The target is the YbjN domain-containing protein from Gleimia hominis.

Target sequence: MSDLTVTFDRVKAAAQRLKWDFDVAEGEETLIAGFEDAFVTVPFQPEVLTCVTFDPNTAVPMDQFDAVAAWANQWNTTCLYGNAYAKVNEHAGNVALVTSAGVPIHEGATDAQLDSWLLTIVGACVHACAEFRAHRQAE

Starting nanobody, numbered sequentially along the chain: QVQLQESGGGLVQPGGSLRLSCAASGSIRNVWEVGWYRQAPGKQREPVAISLSEGVINYAEPVKGRFTISRDNAQNKVYLQMNSLKPEDTAVYYCWLGNFLIGKESWGQGTQVTVSS

Predicted structure:
Amino acid sequence: MSDLTVTFDRVKAAAQRLKWDFDVAEGEETLIAGFEDAFVTVPFQPEVLTCVTFDPNTAVPMDQFDAVAAWANQWNTTCLYGNAYAKVNEHAGNVALVTSAGVPIHEGATDAQLDSWLLTIVGACVHACAEFRAHRQAE
Amino acid sequence: QVQLQESGGGLVQPGGSLRLSCAASGSIRNVWEVGWYRQAPGKQREPVAISLSEGVINYAEPVKGRFTISRDNAQNKVYLQMNSLKPEDTAVYYCWLGNFLIGKESWGQGTQVTVSS
């Protein structure tokens, strides 16, 4: 019986096979990277591999929270995978559109599955960020 | 934890300039948010300048037009150029590093800036 347990080392290896330029968040089992101006994080947990992302260039003032939330809600009704939501960035004093996607990994994965899943969850998040960026630029 | 160390503080006359520097022990690429806070005696720590990216910067109102934050991602350094200093700018200045998505932050130990005749 092969050991298909997903570990953080295996997640790092998958990102390396995909030829991503990434860092590991110091003190965390989390990949961090930039793609097309989006800040991408991939926190590892034994049960789920998650991507959480936002584009800082699309952040808006605090009084526009409802507009971001409305865009996110509409996006969520039409997207096939992942989700978007408005989140306050208290340090910056603004509102970001955050996108996220995940895949359960508790039952393990082959290297091919892990590569595909990582690409998919990051791709979904980056795509949603790009669509919001286009929306912001058209305003 | 990324360790942060400030330098460049000191005593300066009103109208003078100082450049604060912050060295980080690890990567501060555009994925990390960077900033400067200050704390005057008897007051709460307050934000001075927060940079989400090179093009997305928020300055506190009292320092707009006088202070400029910048970063050198290759050298893992953050800077605060402070011009036209006023006595009200007297405080301990802290370098800050954060990641909004994972809820992590690091603070420097602070550097004293004193603006006095």

Every structure and outcome here is a computed prediction, not a laboratory measurement.

The first step is Phe100Met/Leu101Val in the binder's CDR3, and the prediction suggests far poorer binding. Phe100 originally lies against target Phe54, Lys87, Val88, Asn89, Ala96 and Val98, while Leu101 covers target Phe39, Thr41, Val52, Thr53, Phe54 and Val98. The variant cannot be placed reliably on the target. This strand surface probably needs the original bulk, though the two replacements cannot be separated. The starting design remains the template, the best design so far, on which each step is made.

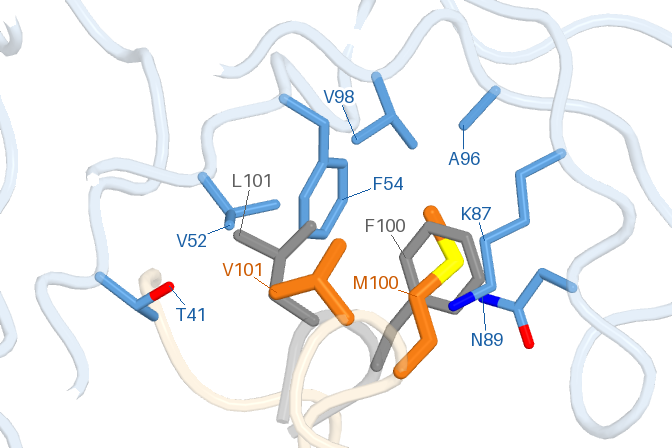
Phe100Met/Leu101Val near target Phe54, Lys87 and Val98, with old side chains gray, new ones orange and target residues blue. Here and below, any dashes link polar atoms that lie close in one sampled model; the text counts only contacts that most of the models share.

After Val31Asn in CDR1, the binder is expected to show about the same affinity as the template. Asparagine keeps valine's contacts with target Ile32 and Phe39 and adds a hydrogen bond to the backbone of target Val40, while binder Trp32 loses target Ala25. The new bond may only repay the cost of stripping water from an amide. Val31 stays.

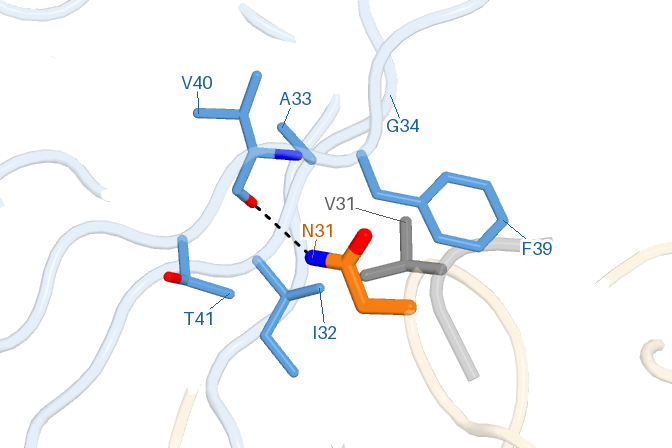
Val31Asn beside target Ile32, Phe39 and Val40.

In the Ser53Asn/Phe100Arg variant, predicted recognition of the target is far poorer than in the template. Ser53, in CDR2, only grazes target Pro56 and Asn57, whereas Phe100 is extensively engaged, and with both replaced no dependable binding mode emerges. I suspect the exchange of an aromatic ring for a positive charge near target Lys87, but Asn53 may contribute.

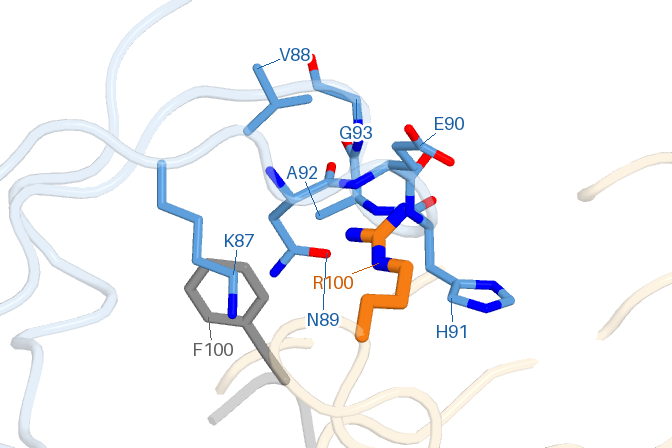
Phe100Arg, with the variant laid onto the template's pose, near target Lys87, Val88 and Asn89.

Modelling Ser53Asp/Trp96Val suggests poorer binding. Asp53 reaches target Phe39, and binder Val31 loses both that ring and target Ile32. In CDR3, Trp96 rests against target His91, whereas the much smaller valine finds no lasting partner. Either a carboxylate beside a hydrophobic ring or the lost aromatic contact could account for the result.

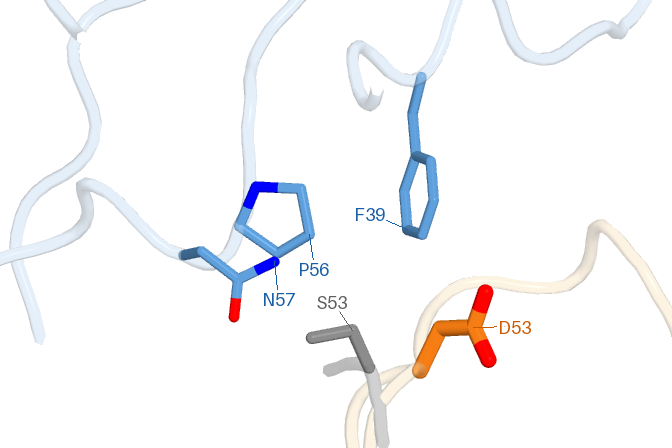
Ser53Asp with target Phe39, Pro56 and Asn57.

With Arg29Lys/Val31Ser, computed affinity is roughly level with the template's. Arg29 forms salt bridges with target Asp21 and Asp23, and lysine keeps only the one to Asp21. Ser31 gives up target Ile32 but still touches Phe39 and hydrogen-bonds to the target backbone at Ala33 and Val40. Gains and losses may cancel, and neither replacement is kept.

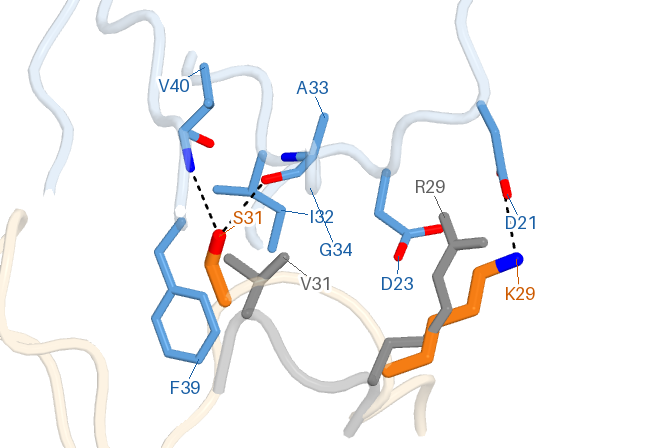
Arg29Lys/Val31Ser with target Asp21, Asp23, Ala33 and Val40.

In the Val31Ile/Leu52Tyr variant, modelled recognition is poorer than in the template. Ile31 retains target Phe39 but, despite its extra carbon, loses Ile32. Tyr52 keeps leucine's contacts with target Pro56 and Ala92 and adds a hydrogen bond to the Ala92 backbone. These modest changes do not clearly explain the decline.

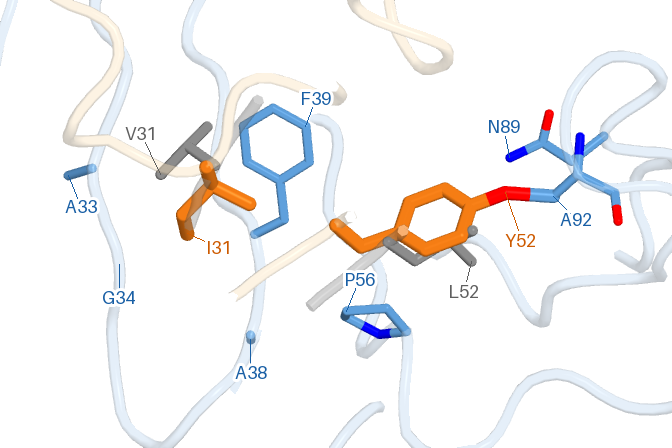
Val31Ile/Leu52Tyr with target Phe39, Pro56 and Ala92.

The prediction for Ser53Leu alone points to far poorer binding. Where serine brushes target Pro56 and Asn57, leucine settles against target Phe39. Binder Val31 loses target Ile32 and Phe39, and binder Trp32 shifts from target Ala25 to Phe39 and Phe54. Much of this echoes the Asp53 variant, so I infer that a larger residue at 53 disturbs the seating of CDR1.

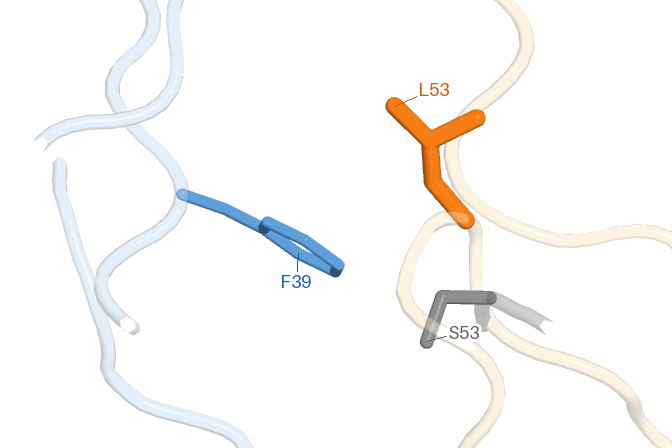
Ser53Leu beside target Phe39, with the old binder laid onto the new pose.

After Asn30Phe/Gly55Arg, the binder shows a predicted gain in affinity over the template. Neither original residue has a persistent contact. Phe30 now spreads across target Asp21, Phe22, Asp23, Ile32, Ala33 and Gly34, and Arg55 in CDR2 leans on target Asn57. Binder Ser53 also closes on target Pro56, although binder Leu101 loses target Phe39. Burying a ring between the target's loop and strand looks the larger contribution, but neither replacement is tested alone. Both enter the template.

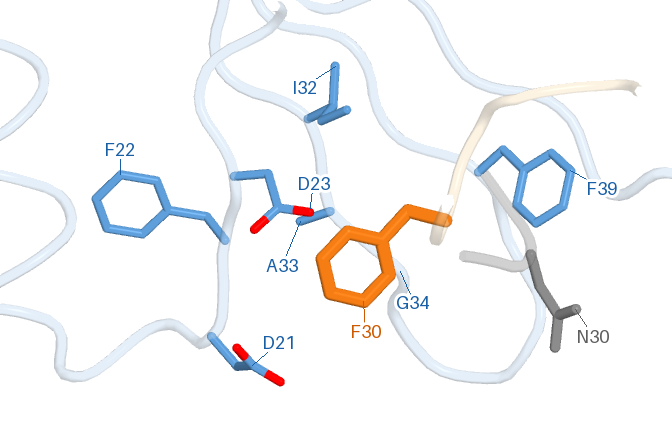
Asn30Phe with target Asp21 to Asp23 and Ile32 to Gly34.

In the Phe30Met/Glu33Leu variant, computed recognition is far poorer than in this new template. Methionine covers less than the ring, missing target Asp23 and Gly34. Leu33 touches target Phe39 but cannot make glutamate's hydrogen bond to target Asn89. The binder thus gives up both a broad, flat contact and a polar anchor, and either could matter.

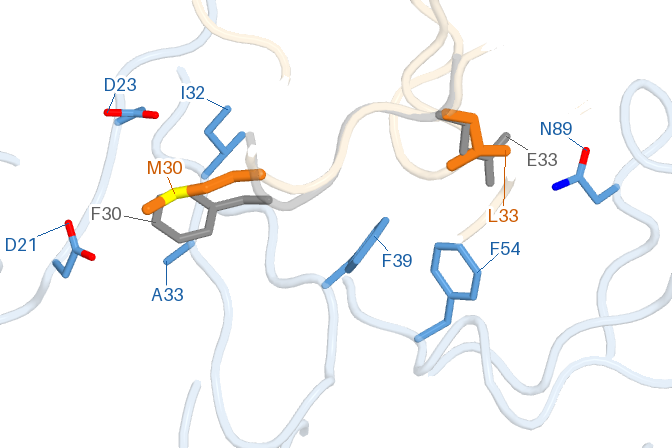
Phe30Met/Glu33Leu with target Asp23, Ile32, Phe39 and Asn89.

Modelling Val31Gln/Phe100Asn suggests much weaker binding. Val31 contacts target Ile32, Phe39 and Val40 in this template, while glutamine merely skims Ile32. Asn100 touches target Asn89 and has a backbone hydrogen bond to Lys87, but leaves the target's Phe54, Val88, Ala96 and Val98. A small amide is presumably a poor match for that hydrophobic patch, consistent with the other variants lacking Phe100.

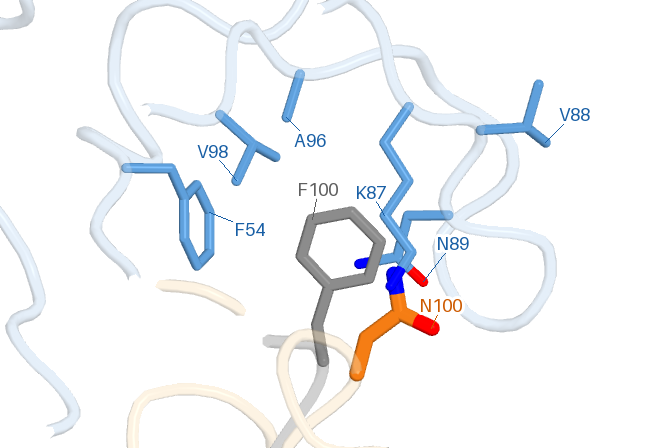
Phe100Asn with target Phe54, Lys87, Asn89 and Val98.

With Leu101Phe/Glu105Met, the binder is expected to lose a great deal of affinity. Phe101 keeps target Val52 and Val98 and reaches Lys87, but loses leucine's contacts with Thr41, Thr53 and Phe54. Met105 offers nothing in place of glutamate's hydrogen bond to target His91, and the CDR1 contacts rearrange too. A branched side chain may fit position 101 better than a flat ring, although the lost bond confounds that reading.

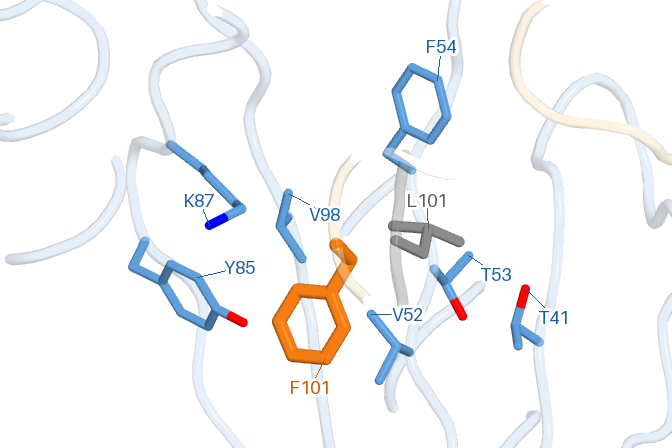
Leu101Phe with target Thr41, Val52, Phe54, Lys87 and Val98.

In the Phe30Tyr/Asn58Gln variant, predicted recognition falls below the template's. Tyr30 hydrogen-bonds to the side chain and backbone of target Asp21 but loses target Phe22 and Ile32. Gln58 preserves asparagine's bond to the backbone of target Ala92 and also rests against that residue. The hydroxyl may draw the ring away from hydrophobic contacts worth more than the new bonds.

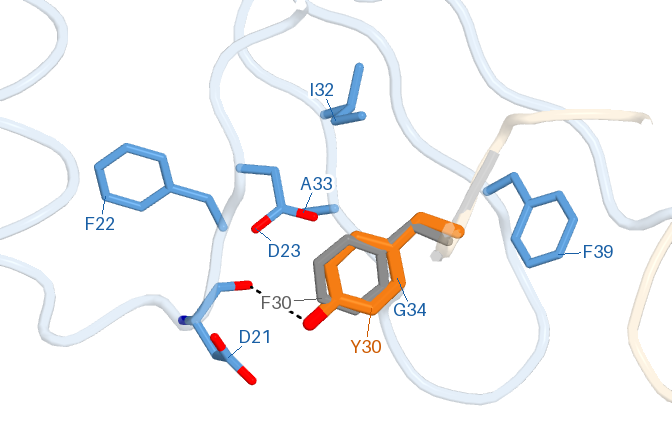
Phe30Tyr with target Asp21, Phe22 and Ile32.

The prediction for Trp32Phe suggests better binding. Tryptophan touches only target Ile32, whereas phenylalanine sits among target Phe39, Phe54 and Pro56. Binder Arg29 gains a hydrogen bond to the backbone of target Phe22, while binder Val31 loses target Ile32 and Phe39, and binder Phe100 loses target Val88. This replacement is made alone, so the credit is its own; the smaller ring probably fits more easily beside the target's aromatic pair. Phe32 joins the template.

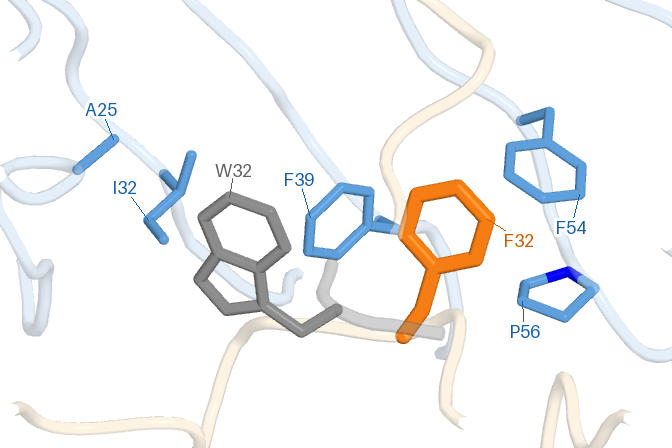
Trp32Phe with target Ile32, Phe39, Phe54 and Pro56.

After Ser27Asn/Arg29Thr, the binder shows a loss in computed affinity. Asn27 maintains serine's hydrogen bond to target Asp23. Threonine, short and neutral, gives up arginine's salt bridges to target Asp21 and Asp23 and its bond to the Phe22 backbone. Since the earlier Lys29 variant holds level, this acidic loop seems to favor a long, positive side chain.

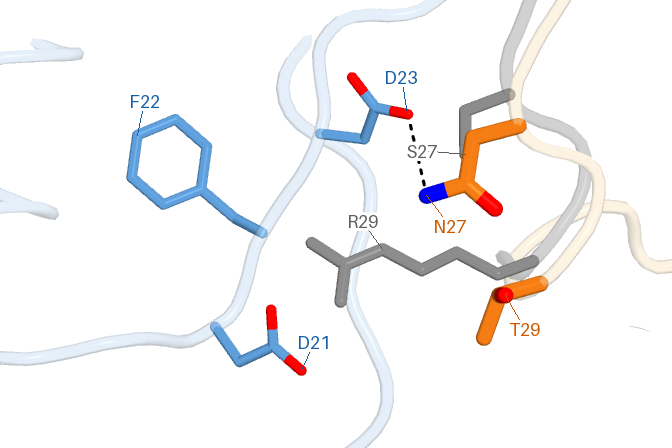
Ser27Asn/Arg29Thr with target Asp21, Phe22 and Asp23.

In the Gly26Trp/Phe32Gln variant, modelled recognition improves over the template. Glycine hardly reaches target Glu26, while tryptophan lies against it and donates a hydrogen bond. Gln32 loses target Pro56 but keeps Phe39 and Phe54 and hydrogen-bonds to Thr41, so its amide may suit the polar edge of this aromatic patch. There is some exchange of partners, as binder Gln1 and Ser25 lose bonds to target Glu26, and binder Asn99 loses its bond to target Thr41. Both replacements go forward, their separate contributions unknown.

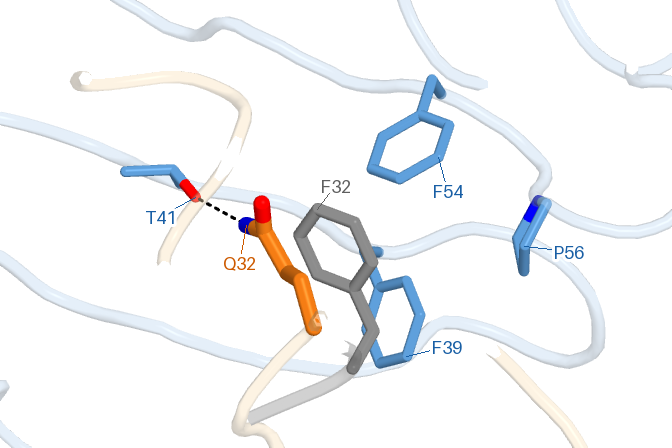
Phe32Gln with target Phe39, Thr41, Phe54 and Pro56.

Modelling Phe30His/Leu52Ile points to far poorer binding. His30 retains part of phenylalanine's footprint but loses target Asp21 and Gly34. Ile52 keeps target Pro56 and Ala92 but misses Phe54, which leucine reaches in this template, and binder Phe100 loses its backbone bond to target Lys87. Both replacements look conservative, so precise shape or polarity probably matters at one or both sites.

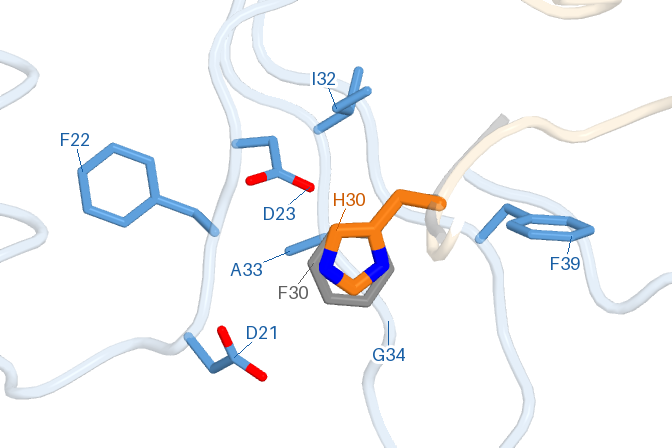
Phe30His with target Asp21, Phe22, Ile32 and Gly34.

With Trp26His/Asn99Gln/Gly103Asp, the binder is predicted to gain affinity over the template. His26 preserves both the packing and the hydrogen bond with target Glu26. Asn99 is only loosely near target Ile32 and Thr41, and the longer glutamine settles onto Ile32. Asp103 forms a salt bridge with target Lys87 where glycine has no regular partner. The new CDR3 contacts are a plausible source of the gain, though nothing isolates them. All three replacements are kept.

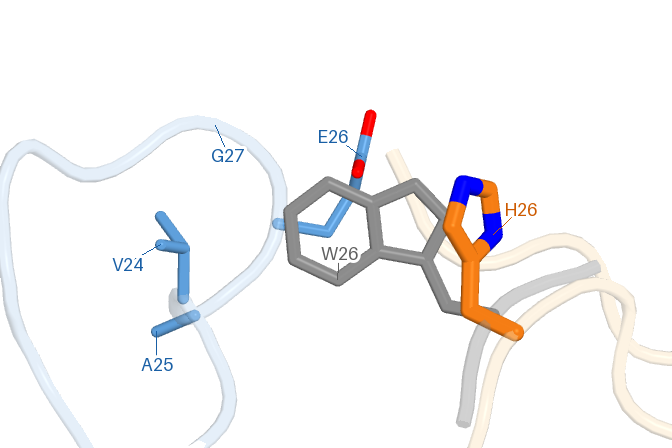
Trp26His beside target Val24, Ala25, Glu26 and Gly27.

In the His26Gly/Gln32Lys variant, predicted recognition is far poorer than in the template. Glycine all but lets go of target Glu26. Lys32 still touches target Phe39 but loses Phe54 and the hydrogen bond to Thr41. In CDR2, Ile50 comes away from target His91 and Ala92, and Leu52 from target Phe54; a new salt bridge between binder Arg55 and target Asp37 does not compensate. A charge beside the aromatic patch may be costly, as may losing the ring at 26. The template is unchanged.

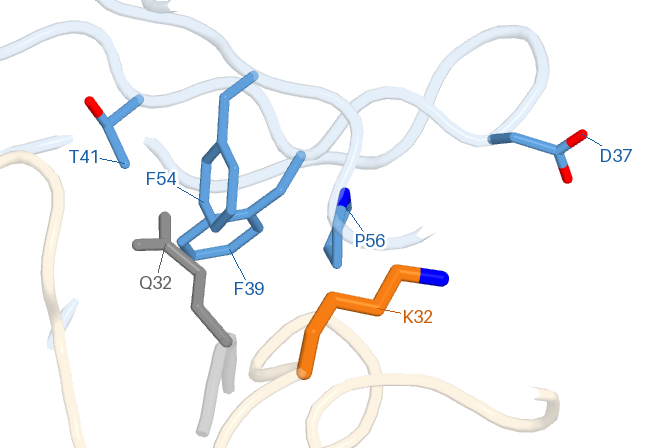
Gln32Lys with target Asp37, Phe39, Thr41 and Phe54.

The best design overall therefore carries Gly26His/Asn30Phe/Trp32Gln/Gly55Arg/Asn99Gln/Gly103Asp. It is predicted to bind far better than the starting nanobody, and its interface is modelled with confidence.

Final sequence: QVQLQESGGGLVQPGGSLRLSCAASHSIRFVQEVGWYRQAPGKQREPVAISLSERVINYAEPVKGRFTISRDNAQNKVYLQMNSLKPEDTAVYYCWLGQFLIDKESWGQGTQVTVSS

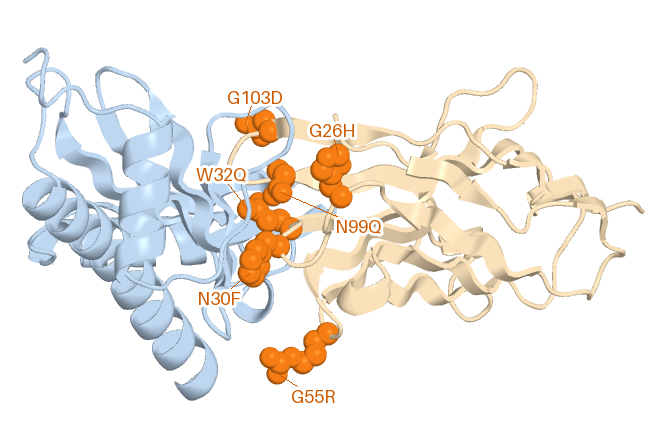
The whole final complex, with the target pale blue, the binder pale orange and the side chains that differ from the start as orange spheres.

The predictions favor a binder that covers the target's exposed strands with closely fitted hydrophobic side chains. In CDR3 these are Phe100 and Leu101, over the surface around target Val52, Phe54 and Val98. In CDR1, Phe30 spans the target's Asp21 to Asp23 loop and Ile32 to Gly34 strand. Binder position 32 does better with phenylalanine than tryptophan, and the best design has a glutamine there, which touches target Phe39 and Phe54 while bonding to Thr41. Binder Leu52 and Trp96 extend the packing toward target Ala92 and His91.

Around that core, the favored binder residues are polar and complementary: a long cation at 29 for target Asp21 and Asp23, a hydrogen-bonding ring at 26 for target Glu26, glutamate at 33 for target Asn89, and aspartate at 103 for target Lys87. The binder's Tyr37 and Lys104 engage target His91 and Glu28, respectively, but are never varied. Position 31 appears to tolerate small polar residues.

The predictions disfavor variants that replace the binder's Phe30, Leu52, Phe100 or Leu101, enlarge Ser53, remove the charge at 29 or put lysine at 32. Apart from Ser53Leu, these warnings come from combined replacements, so they are firmest where the pattern recurs, at 30, 53 and 100. They also give little reason to trade established hydrophobic packing for an extra hydrogen bond alone.